# Substitutions in a nanobody against a HigA family antidote protein

The target was a HigA family addiction module antidote protein from Bacteroidota.

Target sequence: MSKAKKTADEMIPGDLIHPGEILADELAARKMTQQALADEMQMSKSEISLLVNGHRNITPVLAVGLENVLGIDAEFWMNLQIRHDIDKVRKKMQNAIDKANISTDRKQKLKRLTA

Starting nanobody, numbered sequentially rather than by an antibody scheme: EVQLVESGGGLVQAGDSLRLSCTASGRTRRIYQVAWFRQAPGKEREFVSVINVILRIIDYADSVRGRFSISADSAKNTVYLQMNSLKPEDTAVYYCAVSQTLRAPLRYNPDDYAHWGQGTQVTVSS

Backbone model:
């Protein structure tokens, strides 16, 4: 069972969503195991587990494989990966601003410029 | 079971603005699309706007494009519909609906949506 039991109080998730979370949710909705996905994609279960757990990024090759097996467009998967990567950079920049020894007003100004 | 609560409706004059809110509660699987539909008396429910809350992509019905904007606030678990330059033709009950499937990035048909709010009345007088 994936972590797809997130409540509706997460209707709009926070920033950093790894594409693996979305994949886990979809597998749970289909009642499909990671082993079954691995078999269909001719990959090892450990490779699928790394993807689902967020330790492996979706590449174009993986995105096409997921499209073929799950019927969800490869571009959807690639857009999830791009959004995750950009959001990760933005979060890192905002954390650095929070740690800076500058006024709260300057911190808020810098956060608007880097958002 | 997910519950959706709309708010922000009311009676306004033509040219005015309103902001509708849709807040979700309860237990459910991850939500992918949140849409606004509306229904005027004696008419079928019609699409107004949709957001994919994961991909952050948006679309609008042609009749509201440029006047309405949809947005999401993750901190408040709320989707908004900002309605500007309101016309008497916008008078309707407005419904929030959610879809939990990934088969398409945006969903436009009321039948694509399994969970609906109770609706909020918007009335625009001349």

All structures were predicted, and every binding outcome was inferred from them rather than measured.

## Step 1: G26P/L102E

Binder G26, in CDR1, grazed target A8 and D9, while L102, in CDR3, rested against target E26, I72 and F76. The calculation strongly disfavored the pair, so the starting design remained the reference. The variant had no reliable placement on the target. Glutamate may have been poorly suited to a partly hydrophobic site beside an acidic residue, but proline could also have distorted CDR1.

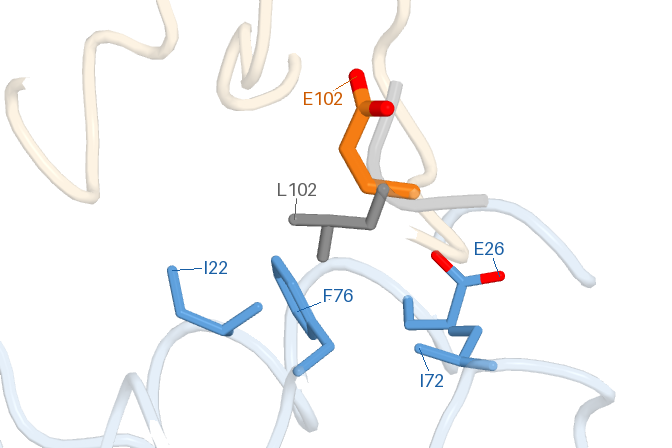
Binder L102E near target I22, E26, I72 and F76, with the old side chain gray, the new one orange and target residues blue. The close-ups each come from a single predicted structure, whose polar contacts are dashed; the text counts only contacts that most of the models share.

## Step 2: D111E

Binder D111, in CDR3, had no persistent contact with the target. Lengthening it to glutamate left predicted affinity about the same, and the reference stood. E111 gained no lasting contact, and binder L102 lost its packing against target E26 at no evident cost.

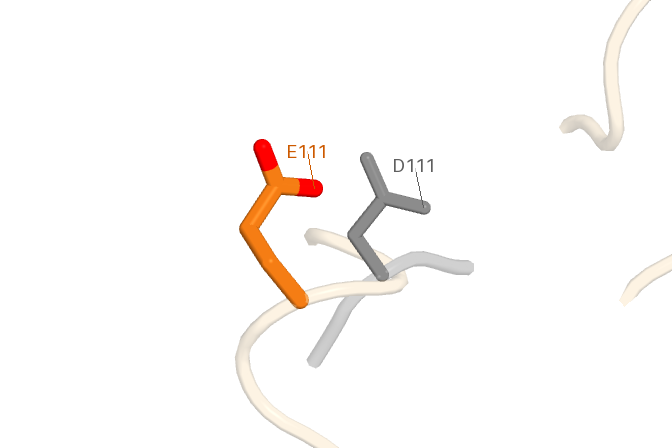
Binder D111E, with no target residue close enough to draw.

## Step 3: I31K

In CDR1, binder I31 lay against target M11. Lysine here was expected to reduce affinity sharply and was discarded. The complex could no longer be modelled with confidence. Since binder A24, V34 and V79 also contacted that methionine, the substitution probably put a charge into a hydrophobic cluster, where shedding water would be costly.

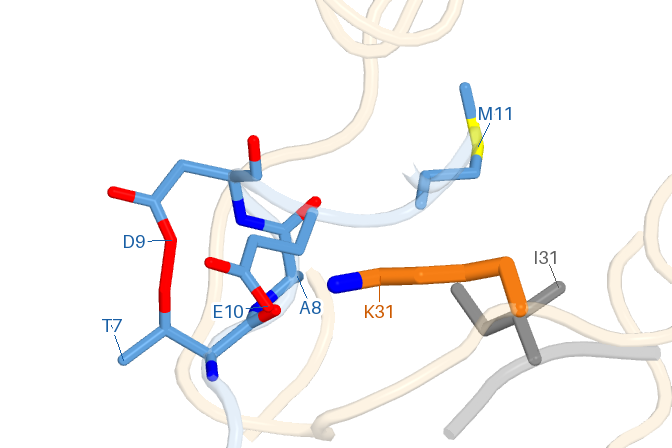
Binder I31K, laid onto the earlier design's pose, beside target T7, A8, D9, E10 and M11.

## Step 4: N52D

Binder N52, in CDR2, made no sustained contact with the target. Aspartate was favored by the calculation, and this variant became the reference. D52 also lacked a steady partner on the target, so the contacts did not explain the gain.

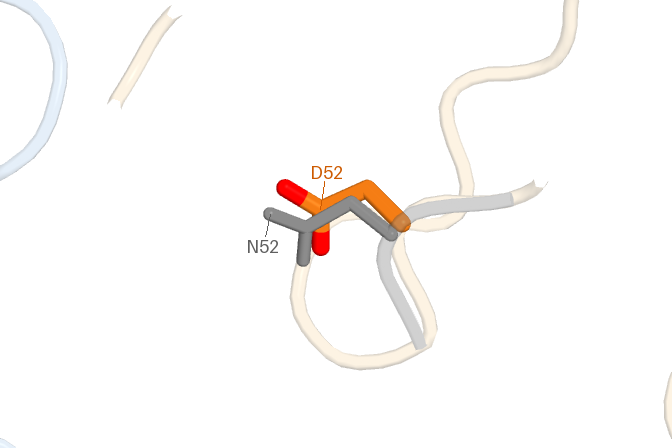
Binder N52D, with no target residue near enough to show.

## Step 5: G26E/R30S

Binder G26 lightly touched target D9. Also in CDR1, binder R30 formed salt bridges with target E21 and D25 and leaned on I22. The pair was heavily disfavored by the calculation and was dropped. No dependable binding arrangement emerged. Serine could not replace the salt bridges, and the added glutamate may have been repelled by target D9; either or both could have been responsible.

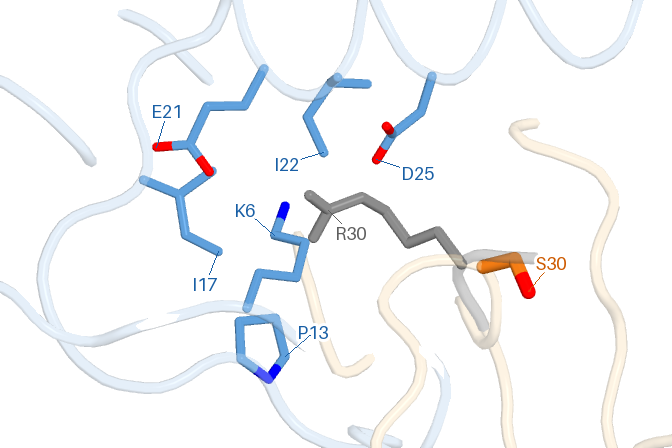
Binder R30S, laid onto the earlier design's pose, with target K6, P13, I17, E21, I22 and D25.

## Step 6: D111E

This substitution recurred with D52 in place, and binder D111 still had no steady target partner. The calculation was again indifferent, leaving the reference unchanged. Glutamate kept the charge and formed no lasting contact, which probably accounted for the tolerance.

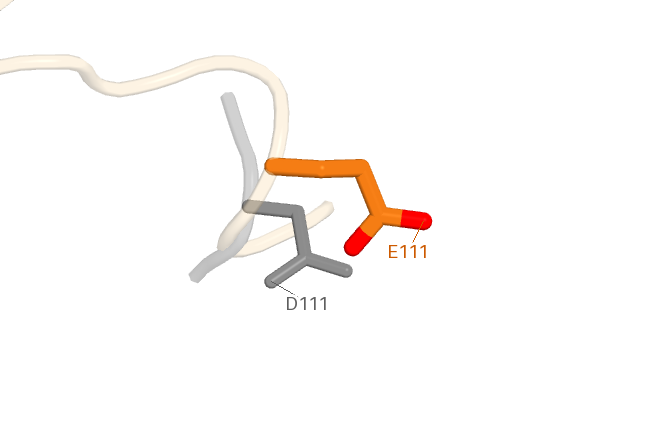
Binder D111E, with no target residue within drawing range.

## Step 7: G26T/R56M

Binder G26 brushed target D9, and R56, in CDR2, lay along target R83. Together, the substitutions were expected neither to enhance nor to reduce affinity, and they were not kept. T26 made only glancing contact with target A8 and D9, as did M56 with target I12 and R83. Neither the glycine nor the arginine appeared essential in this background.

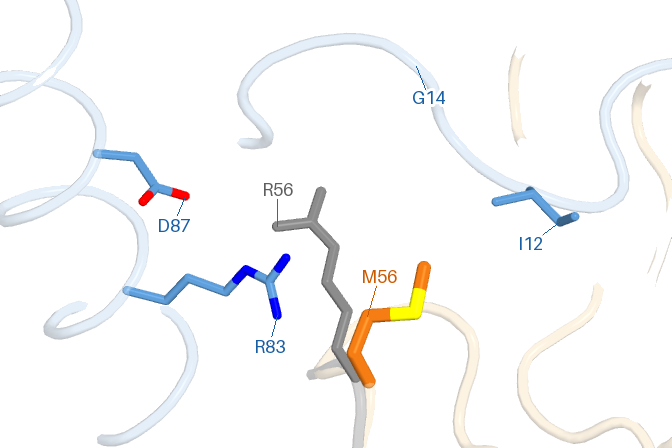
Binder R56M with target I12, G14, R83 and D87.

## Step 8: R27F/L55W

Binder R27, in CDR1, skimmed target A8 and D9, while L55, in CDR2, sat against F76, N79 and L80 on a target helix. A large reduction in affinity was predicted, and the reference was retained.

F27 reached target M11, and W55 kept the leucine's partners. Binder A24 and V34 lost contact with target M11, although binder I31 gained a backbone hydrogen bond to it. Binder R30 exchanged its packing against target I22 for P13 and E21. The aromatic rings may have disturbed the fit, particularly around the methionine, but their effects could not be separated.

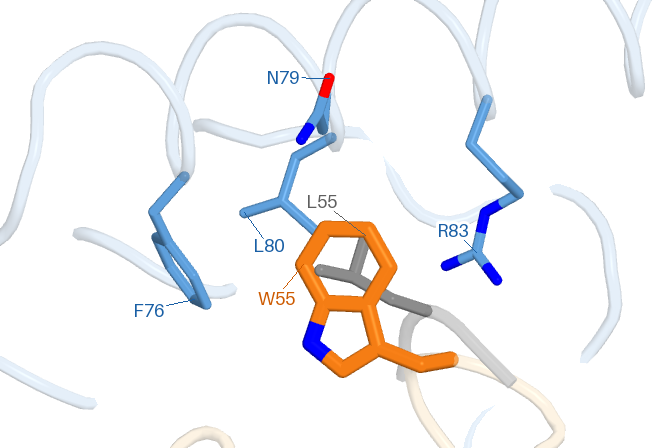
Binder L55W with target F76, N79, L80 and R83.

## Step 9: N109G

Binder N109, in CDR3, did not consistently touch the target. Glycine proved neutral in the calculation and was not carried forward. G109 made no stable contact either, suggesting that this side chain mattered little to the interface.

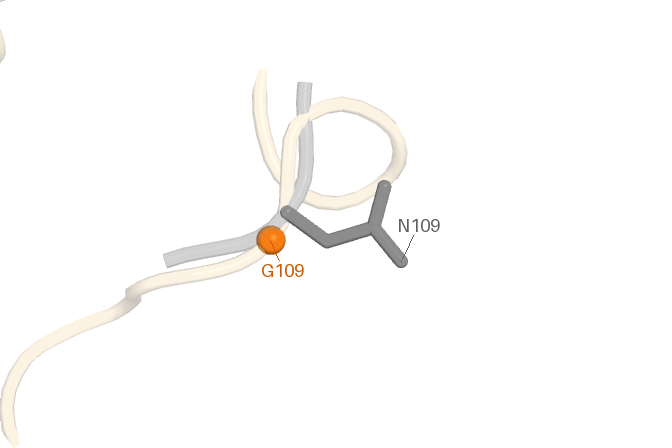
Binder N109G, with no target residue close enough to appear.

## Step 10: I54F/L102G

Binder I54, in CDR2, contacted target P13 and I22, while binder L102 covered target E26, I72, F76 and W77. The calculation disfavored this variant by a wide margin, and it was set aside.

F54 retained only target I22, and G102 merely grazed target I72, D73 and F76. Binder Y32 gained contacts with target E26 and F76, but binder V34 lost target M11, and framework residues N77 and V79 lost their contacts with target I12. Removing the leucine probably sacrificed hydrophobic packing, and the bulkier phenylalanine may also have fitted poorly.

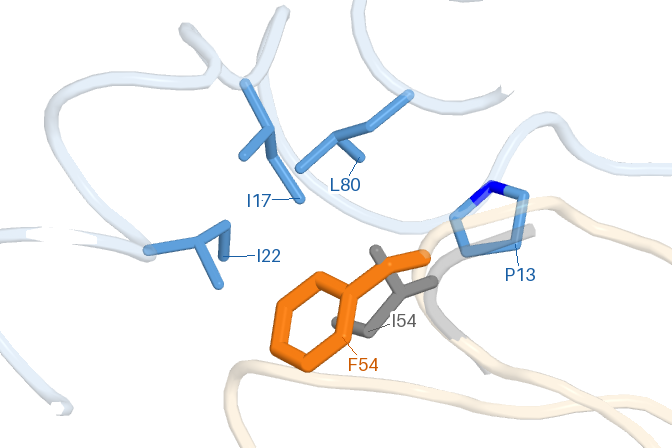
Binder I54F with target P13, I17, I22 and L80.

## Step 11: L102P/L106P

Of these two CDR3 leucines, L102 lay against target E26, I72, F76 and W77, whereas L106 had no regular target contact. The prolines were expected to enhance affinity, and both joined D52 in the new reference.

P102 kept all the leucine's partners except W77, while P106 acquired none. Binder R29 gained a salt bridge to target E26, and binder Y32 now hydrogen-bonded to that glutamate and packed against target F76. Unlike glutamate or glycine, proline offers a nonpolar ring and restricts the backbone, so it may have preserved packing while steadying the loop. Neither substitution could be credited alone.

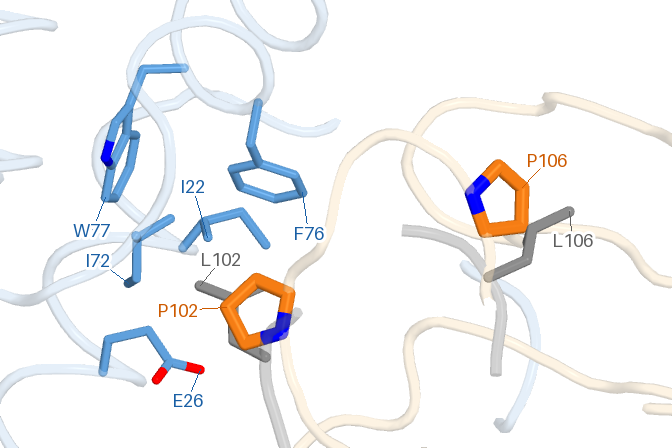
Binder L102P/L106P with target I22, E26, I72, F76 and W77.

## Step 12: P105N

Binder P105, next to the new P106, had no persistent target contact. The calculation favored asparagine, which was added to the reference. N105 did not steadily engage the target either. Replacing one of two adjacent prolines might have relaxed CDR3, but the contacts offered no explanation.

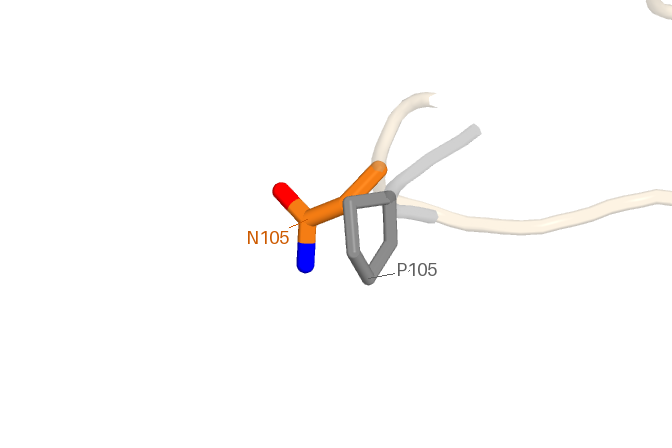
Binder P105N, with no target residue near enough to draw.

## Step 13: Y32H/R56V

Binder Y32, in CDR1, nestled against target I22, E26 and F76 and hydrogen-bonded to E26. Binder R56 lay against the like-charged target R83 and formed a salt bridge with D87. The pair was expected to reduce affinity and was rejected.

The binder shifted on the target, with H32 keeping only F76 and V56 only R83. Binder V34 and I54 lost target M11 and P13, respectively, although binder R30 gained packing against target D25. The earlier tolerance of M56 pointed toward the lost tyrosine as a cause, but valine, or the loss of a salt bridge absent from that earlier reference, could also have mattered.

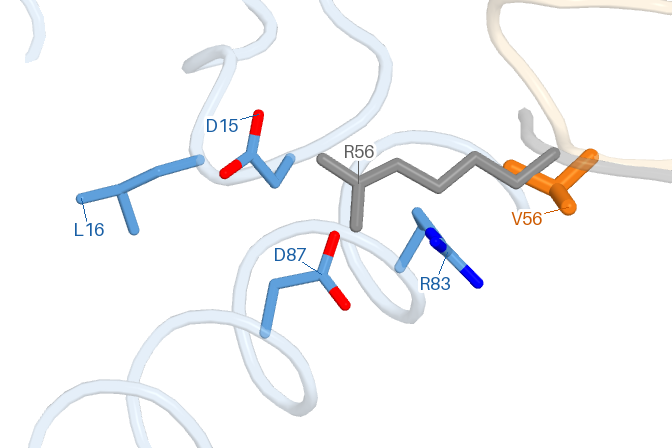
Binder R56V with target D15, L16, R83 and D87.

## Step 14: A114G

Binder A114, in CDR3, lacked any steady target contact. Expected affinity was essentially unchanged with glycine, and the reference held. G114 likewise had no partner, so the methyl group seemed dispensable.

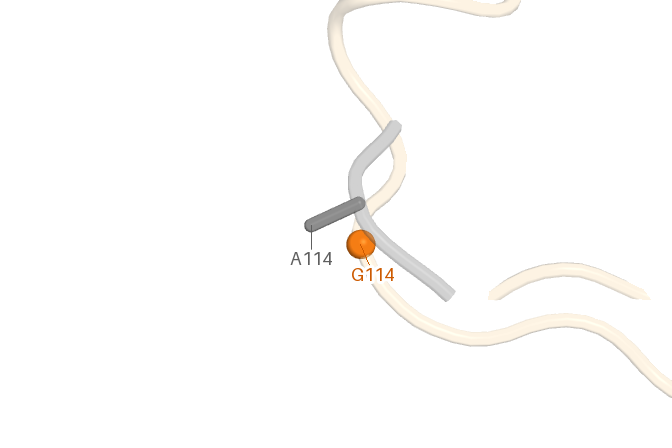
Binder A114G, with no target residue close enough to show.

## Step 15: R27M

Binder R27 now rested on target A8 and hydrogen-bonded to the backbone of A8 and E10. Methionine was neither favored nor disfavored by the calculation, so arginine stayed. M27 kept the packing and formed a backbone-to-backbone hydrogen bond with target A8, which may have offset the lost bonds.

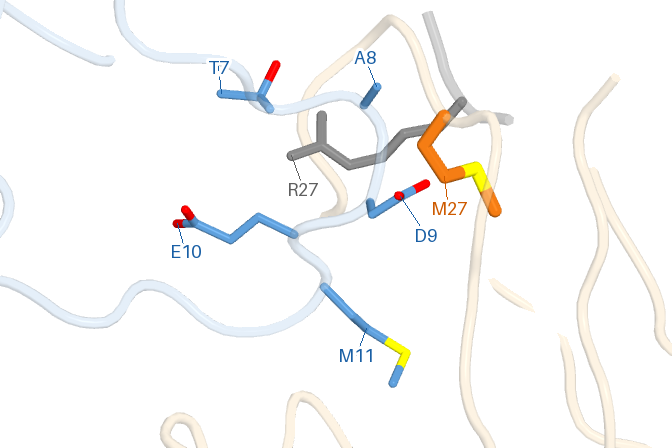
Binder R27M with target T7, A8, D9, E10 and M11.

## The final design: N52D/L102P/P105N/L106P

The reference from step 12 was the best design overall. The calculation strongly favored it over the start, and its interface was predicted with confidence.

Final sequence: EVQLVESGGGLVQAGDSLRLSCTASGRTRRIYQVAWFRQAPGKEREFVSVIDVILRIIDYADSVRGRFSISADSAKNTVYLQMNSLKPEDTAVYYCAVSQTPRANPRYNPDDYAHWGQGTQVTVSS

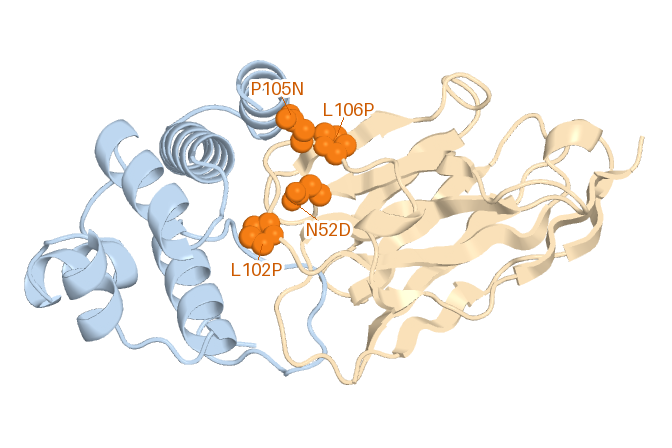
The whole final complex, with the target pale blue, the binder pale orange and side chains that differ from the start as orange spheres.

## What the predictions favored

The predictions favored a hydrophobic cradle for the target's M11–P13 loop segment, supplied by binder I31, V34, V53 and I54 with framework A72 and V79. Binder N77 added hydrogen bonds to that loop's backbone. The target's acidic D25 and E26 were met by binder arginines at 30 and 29 and by the hydroxyl of Y32. Around target F76, the preferred surface combined that tyrosine's ring with the nonpolar binder residues L55, P102 and A104.

The predicted gains came from D52, N105 and the P102/P106 pair, mostly outside direct contact. Binder positions 26, 27, 56, 109, 111 and 114 each tolerated at least one replacement without benefit.

The clearest thing to avoid was lysine at binder position 31, beside target M11. The calculation also disfavored variants that removed binder R30 or Y32, placed large aromatics at 54 or 55, or put glutamate or glycine at 102, though each of these was tested only alongside another substitution.